Mutating an antibody against the aromatic face of an Mrr-like domain

A tyrosine on a helix of the target lay between the heavy and light chains of the starting antibody and was touched by both. The target was a restriction system protein from Pseudomonadota containing an Mrr-like N-terminal domain, and the binder was an antibody Fv. All structures and effects on binding were computed predictions, not measurements.

Target sequence: MSVTRSDLTPWILTALNDLGGEAKIVTIAKHIWDKHENDLRSAGDLFYTWQYDMRWAAMKLRQSGKLAASDDTERGRWAIKK

Starting design: VH: QVQLQESGPGLVKPSETLSLTCTVSGGSISSRFVFWGWIRQPPGKGLEWIGSIDYKGYTLYNPSLKSRVTISVDTSKNQFSLKMNSMTAADTAVYYCARTLGLTDDDLYGPLSPSFGYWGQGTLVTVSS VL: QSALTQPPSVSGAPGQRVAISCTGSSAKVFEGSSVHWYQQLPRTAPKLLIYGDVFRRSGVPDRFSGSQSGTSASLVITGLQPEDEADYFCQSYVRSLSRNVFGTGTKVTVL

Predicted structure:
């Protein structure tokens, strides 16, 4: 089963929920890697770009009201919108 | 802090195989979130990406060169390598090894695609009979 | 042939402003990606100057700035200095081509 950059949106939310609702971006990325490395390695070009595509995914989560606005968190941290 | 150094022959005969090695110091090649790449530059011309590899051997190749290029990694030697078959005069270039910026570098959360943040000094490879 | 085209040369006197364009061959060239800029002094390796369209690498003077809009990206050098005389390359990962592409290169001459 091929994964796409859209799969990053649920993975970010799962990571944030597991990490207590807010975390540094690098910590979220390590959580995704620890759970999904094999999926990413099978995803073609996404494996080359996925850590950068997380920013695109966060933008989508903010647009849908699921992620806190960047003004609501410290630089380099993402949080679930409450 | 990370330093890269190319090594290999400076002269290759037509139709033979180029073999280059990049030695990494000041850091580990077994770093997740980064890719190690080969980029070449014919004299007086622009830069051409050849391919990239991660520490577990996942490779991404320039499709125009893929049929004759192999990139490999040897984590025990902290090195990665380029082999390019069927060399011609058009392959005469300075060959660079490089590493991408990744999440292990500060303030890397804005970019949407990889950049090459660390480069070797380059090695000229001449293809001549 | 390159998906990223730059003017072959630009020039300016010391203290002036120069701008270098990096134009994609289509609207899709920059989709989902960022533009990076490299300075190459004579007989040296390229050096990453600007990454992620706009971010200066540590140690890069603030007279260098980058931007991206539409099918074009731009590197601007204000307060041009003699040491800025070099070749400049843009680069991006072009998702539609599945490859890293470097721009055609621009020689900056300081008059």

Numbering is sequential along each chain rather than by an antibody scheme. Binder residues carry HC or LC, for heavy or light chain, and unprefixed residues are the target's. The tyrosine, Tyr48, shared an aromatic surface with Trp33, Phe47, Trp50 and Tyr52, bordered by charged residues. Each variant was made from, and compared with, the best design so far, called the incumbent.

The first variant, LC Gly32Asp, replaced a CDR-L1 glycine that only grazed Arg5. It was predicted to bind more tightly and became the incumbent. The aspartate lay against Arg5 and formed a salt bridge, while HC Asp107 lost its bridge to Arg75. A small polar side chain probably suited this spot better than glycine, which has none.

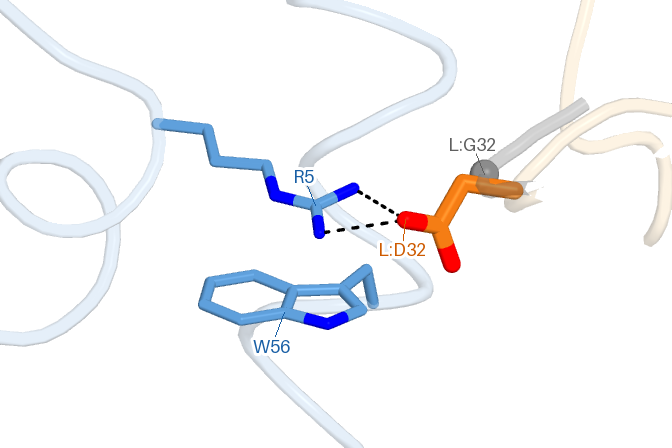
LC Gly32Asp near Arg5 and Trp56, with the old residue gray, the new one orange and target residues blue. Dashes in these pictures mark polar contacts in a single prediction; the text follows the consensus of the predictions, so the two can differ.

HC Leu103His + LC Arg95Asn altered a leucine that rested on Gln51 and bonded to it through the backbone, and an arginine that touched Thr49 and paired with Asp53. Predicted binding was far weaker. The antibody could not be placed reliably, so neither mutation's contacts could be read.

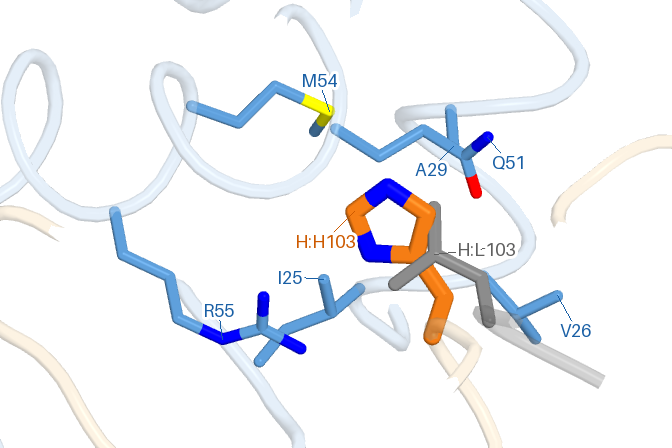
HC Leu103His with Ile25, Val26, Gln51 and Met54.

In CDR-H3, HC Thr104Glu + HC Tyr109Pro replaced a threonine at the fringe of Val26 and a tyrosine lying on Ile25 and Gly76. The pair was expected to enhance affinity and was carried forward. The glutamate formed a salt bridge with Lys30, whereas the proline merely brushed Arg55. Charge pairing or a stiffer loop could have helped, but the two were not separated.

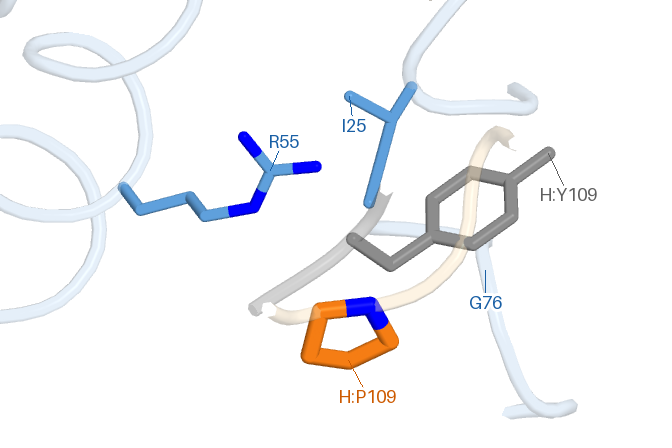
HC Tyr109Pro beside Ile25, Arg55 and Gly76.

Next came HC Arg32Ile + HC Tyr58Trp + LC Tyr93Phe + LC Asn100Asp. The arginine had paired with Asp34 and touched Trp33 and the like-charged Lys30. HC Tyr58 had contacted Phe47 and the Gly44 backbone, while LC Tyr93 and LC Asn100 had hydrogen-bonded to Asp45 and Tyr48, respectively. This better predicted binder became the incumbent. The isoleucine kept Trp33, the tryptophan spanned Phe47 and Tyr48, and the phenylalanine lay against Asp45, Tyr48 and Thr49. The aspartate preserved the bond to Tyr48, and HC Ser52 gained one. Fuller enclosure of Tyr48 and less repulsion near Lys30 were plausible causes, though no mutation could be credited alone.

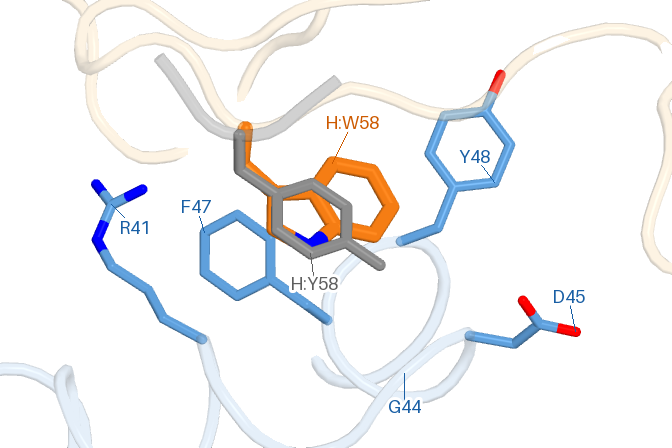
HC Tyr58Trp with Gly44, Phe47 and Tyr48.

HC Glu104Ser + HC Leu112Pro removed the partner of Lys30 and a leucine that scarcely reached Tyr52. Expected affinity was about the same, and the incumbent stayed. The serine grazed Val26, and the proline's backbone bonded to that of Tyr52, although HC Leu101 and HC Pro114 lost their contacts with that tyrosine. Gains and losses may have cancelled.

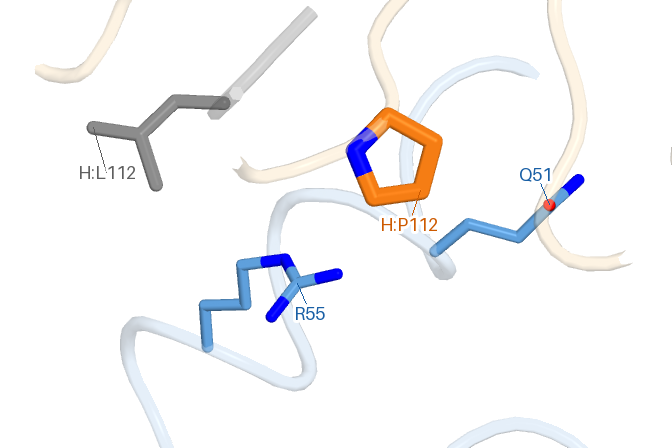
HC Leu112Pro near Gln51 and Arg55, with the old binder overlaid on the new pose.

HC Asp54Pro + LC Ser98Phe replaced an aspartate that paired with Arg41 and touched Phe47, and a serine hydrogen-bonded to Asp45. The combination was predicted to weaken binding greatly. Both new residues reached Tyr48, but those polar links vanished, as did the bond from HC Ser52 to Tyr48. Added nonpolar contact apparently could not compensate, and proline may have distorted CDR-H2.

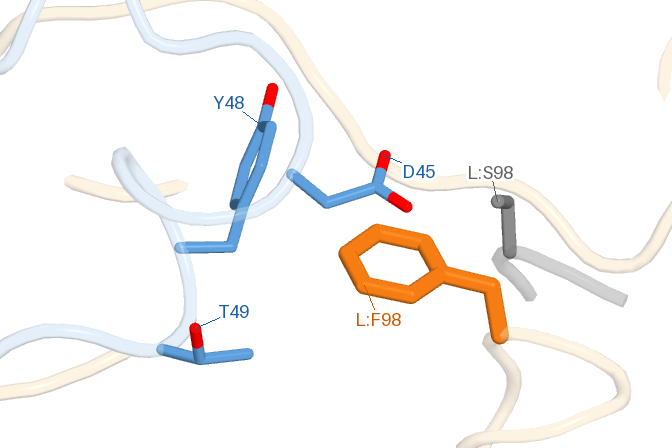
LC Ser98Phe beside Asp45, Tyr48 and Thr49.

HC Phe33Glu + HC Trp58Thr + HC Leu103Asn + LC Phe93Lys exchanged hydrophobic side chains for polar ones. HC Phe33 had nestled among Val26, Ala29, Lys30, Trp50 and Gln51, and the others had covered Phe47, Tyr48, Gln51 and their neighbors. The variant was far inferior by the score. No dependable binding arrangement emerged, possibly because so much nonpolar surface was removed at once.

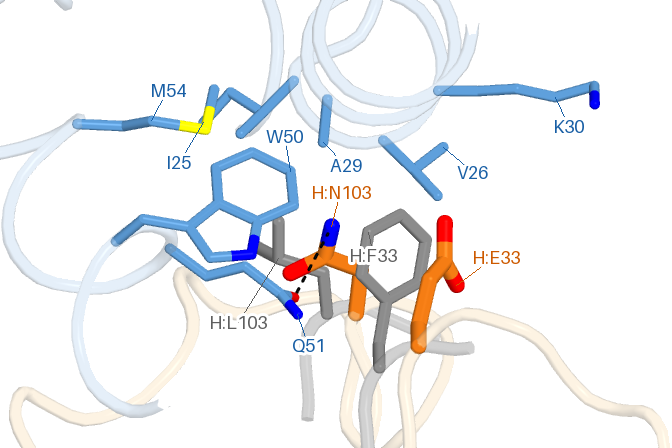
HC Leu103Asn + HC Phe33Glu with Val26, Ala29, Trp50 and Gln51.

HC Phe33Tyr + HC Phe35Leu + HC Leu101Met + HC Leu108Arg changed the ring beside Trp50, another on Phe47 and Tyr48, and leucines that respectively bonded to and skimmed Tyr52. It was a poorer predicted binder. The tyrosine hydrogen-bonded to the Val26 backbone but left Ala29, Lys30 and Trp50, and HC Leu35 lost Phe47. The methionine kept the backbone bond to Tyr52, while the arginine's backbone bonded to Arg55, its charge lying near Arg75. Lost packing or repulsion could have been responsible.

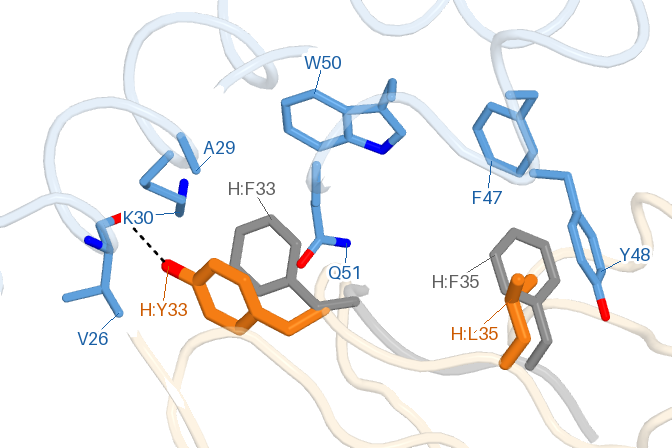
HC Phe33Tyr + HC Phe35Leu with Val26, Phe47, Tyr48 and Trp50.

In HC Tyr55Lys + HC Pro114Tyr, the original tyrosine had skirted Trp33, Glu37 and Arg41, and the proline had sat against Tyr48 and Tyr52. These mutations were expected to reduce affinity. The lysine found no lasting partner, and the new tyrosine touched Tyr48 and Thr49 but not Tyr52, which also lost its bond from HC Leu101. The larger ring may have displaced CDR-H3.

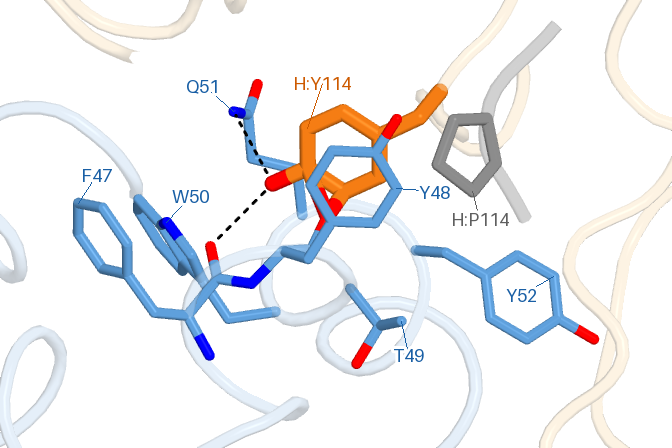
HC Pro114Tyr near Tyr48, Thr49 and Tyr52.

HC Phe33Asp + HC Gly110Asp + HC Pro114Val + LC Phe93Tyr affected the ring beside Trp50, a glycine near Arg55, and a proline and phenylalanine on Tyr48. The variant was predicted to bind far more weakly. HC Asp110 paired with Arg55 and LC Tyr93 regained its bond to Asp45, but HC Asp33 made little contact and the valine held only Tyr48. The antibody shifted, losing backbone bonds to Gln51 and Tyr52. A carboxylate probably suited the largely nonpolar pocket by Trp50 poorly.

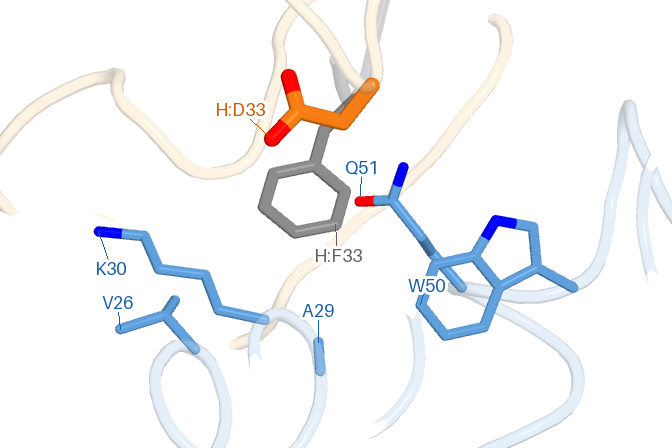
HC Phe33Asp with Val26, Ala29, Lys30 and Trp50.

HC Phe33Arg + HC Leu112Ile replaced that pocket's phenylalanine and the leucine at the edge of Tyr52. Predicted binding weakened. The arginine reached Trp33, Trp50 and Gln51 but not Val26, Ala29 or Lys30, and the isoleucine remained peripheral. The antibody moved, and HC Glu104 lost its salt bridge, suggesting that a flexible cation was a poor substitute for the ring.

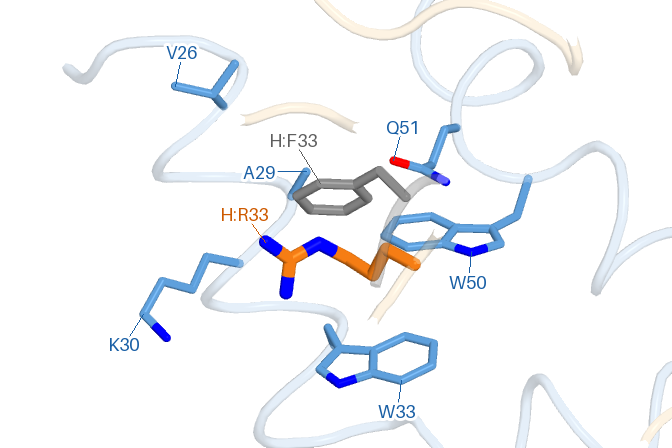
HC Phe33Arg near Lys30, Trp33, Trp50 and Gln51.

HC Leu60Ile + HC Ser113Asp involved a leucine on Tyr48 and a serine just within reach of Tyr52. Predicted affinity hardly moved, and neither mutation was kept. The isoleucine retained Tyr48 and the aspartate settled against Tyr52, perhaps offsetting the loss of backbone bonds from HC Leu101 and HC Leu103.

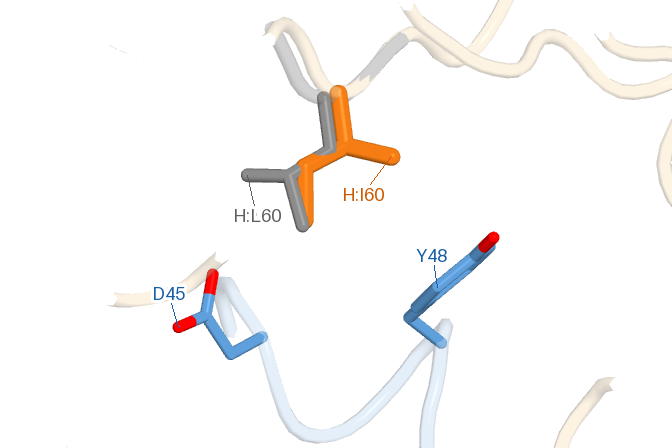
HC Leu60Ile beside Asp45 and Tyr48.

HC Trp58Asn alone removed the indole covering Phe47 and Tyr48. It was expected to reduce affinity sharply. The asparagine hydrogen-bonded to Arg41 and still touched Phe47, but no longer Tyr48, and LC Arg95 let go of Thr49. Broad aromatic contact therefore seemed worth more here than new hydrogen bonds.

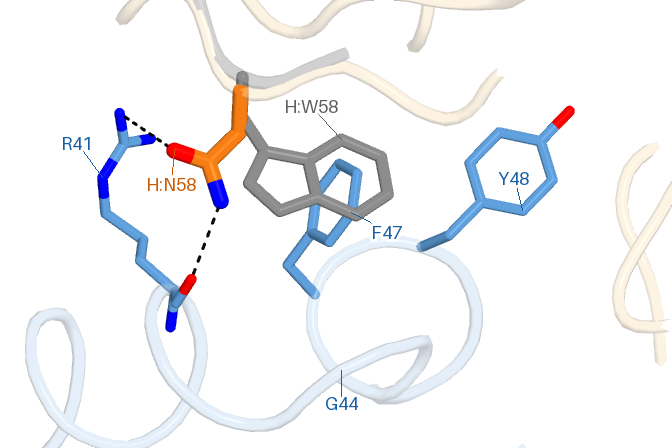
HC Trp58Asn with Arg41, Phe47 and Tyr48.

LC Asp32Thr took away the carboxylate paired with Arg5. The variant was roughly level by the score, leaving the incumbent in place. Threonine only brushed Arg5, implying that the salt bridge was dispensable and that the earlier gain may have come from replacing glycine.

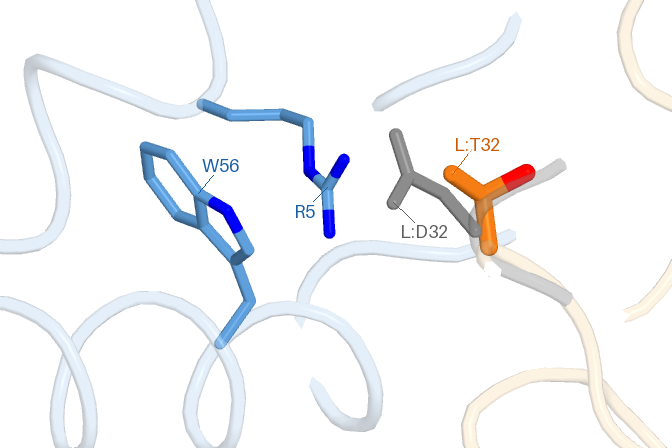
LC Asp32Thr near Arg5 and Trp56.

HC Tyr55Phe deleted the hydroxyl from a ring loosely adjoining Trp33, Glu37 and Arg41. Binding was predicted to be essentially unchanged, and the tyrosine was retained. The phenylalanine lay more closely against Trp33, a contact that apparently added little.

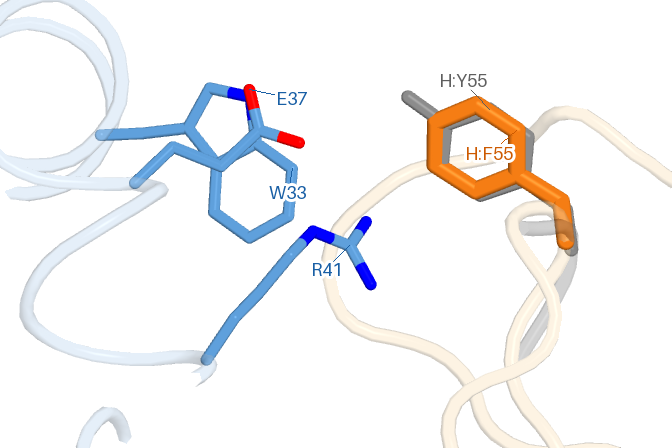
HC Tyr55Phe with Trp33, Glu37 and Arg41.

HC Phe35His + LC Asp32Ser changed a ring on Phe47 and Tyr48 along with the partner of Arg5. It was a comparable predicted binder and was not adopted. Histidine kept the aromatic contacts and serine hydrogen-bonded to Arg5, so each probably filled its predecessor's role.

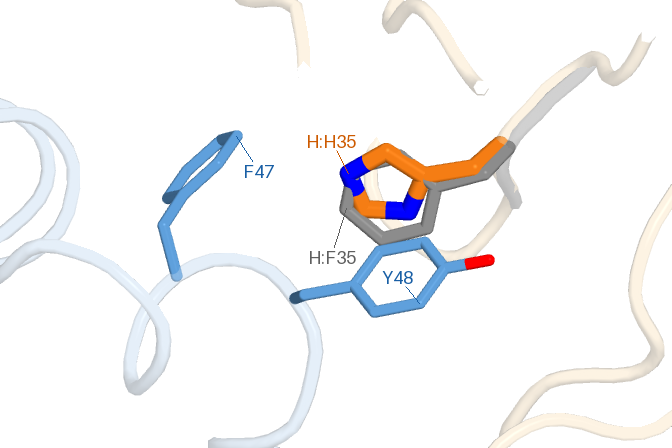
HC Phe35His beside Phe47 and Tyr48.

HC Tyr55Met + HC Leu112Tyr + LC Phe93Ser + LC Arg95Phe altered marginal HC residues, the CDR-L3 ring on Asp45, Tyr48 and Thr49, and the arginine bonded to Thr49 and Asp53. Expected affinity fell steeply. The methionine stayed marginal and the tyrosine reached Arg55, but the serine scarcely met Tyr48, and the new phenylalanine touched Thr49 without the polar bonds. Erosion of the CDR-L3 contacts was the likeliest explanation.

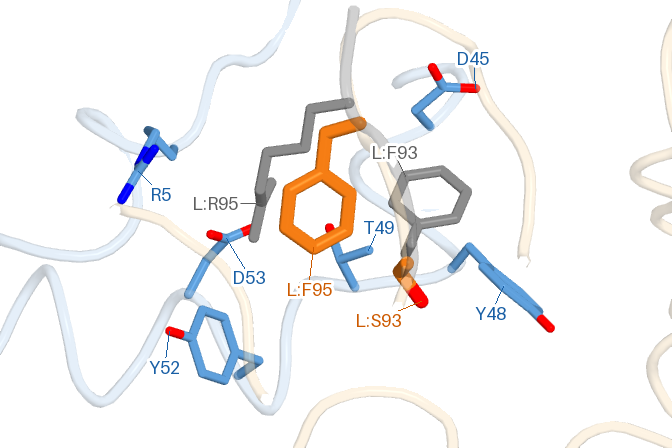
LC Arg95Phe + LC Phe93Ser with Asp45, Tyr48, Thr49 and Asp53.

HC Phe33Tyr + LC Asp100Ser modified the ring beside Trp50 and the aspartate bonded to Tyr48. The result was inferior by the score. The tyrosine bonded to the Lys30 backbone but lost Ala29 and Trp50, the serine had no stable contact, and HC Glu104 parted from Lys30. Either a poorly accommodated hydroxyl or a looser hold on Tyr48 could have accounted for this.

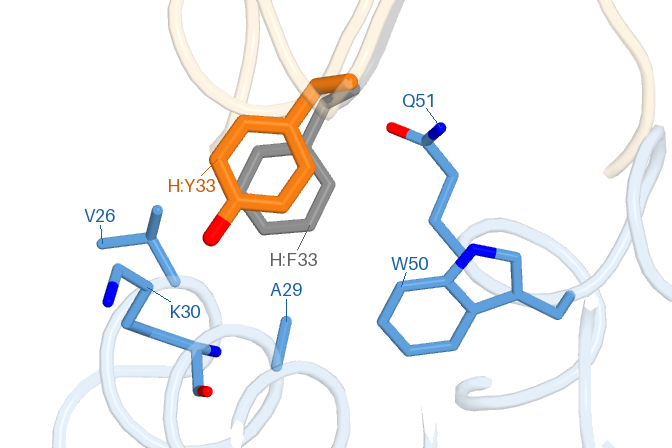
HC Phe33Tyr with Val26, Ala29, Lys30 and Trp50.

The best design overall was thus the fourth variant, carrying HC Arg32Ile + HC Tyr58Trp + HC Thr104Glu + HC Tyr109Pro + LC Gly32Asp + LC Tyr93Phe + LC Asn100Asp. It was predicted to bind far more tightly than the starting antibody, with a confidently modelled interface.

Final design: VH: QVQLQESGPGLVKPSETLSLTCTVSGGSISSIFVFWGWIRQPPGKGLEWIGSIDYKGWTLYNPSLKSRVTISVDTSKNQFSLKMNSMTAADTAVYYCARTLGLEDDDLPGPLSPSFGYWGQGTLVTVSS VL: QSALTQPPSVSGAPGQRVAISCTGSSAKVFEDSSVHWYQQLPRTAPKLLIYGDVFRRSGVPDRFSGSQSGTSASLVITGLQPEDEADYFCQSFVRSLSRDVFGTGTKVTVL

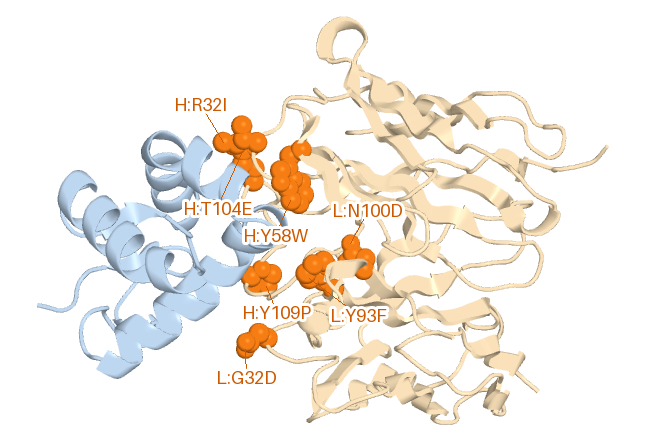
The final complex, with the target pale blue, the binder pale orange and side chains differing from the start as orange spheres.

Taken together, the predictions favored a binder that enclosed Phe47 and Tyr48. The clearest case was a large aromatic at HC 58, supported by rings at HC 35 and LC 93, an aliphatic residue at HC 60, proline at HC 114 and a hydrogen-bonding group at LC 100. Phenylalanine appeared preferred at HC 33, in the pocket by Trp50, although it was never mutated alone. Around this core, the favored designs paired HC Asp54 with Arg41, LC Ser98 with Asp45 and LC Arg95 with Asp53, and held Gln51 and Tyr52 through the CDR-H3 backbone. LC 32 accepted several small polar residues, and the salt bridge from HC Glu104 appeared replaceable. The predictions disfavored variants that put charge or a hydroxyl at HC 33, shrank the central aromatics, or traded the polar partners of Arg41 and Asp53 for hydrophobic residues, even when new contacts formed elsewhere.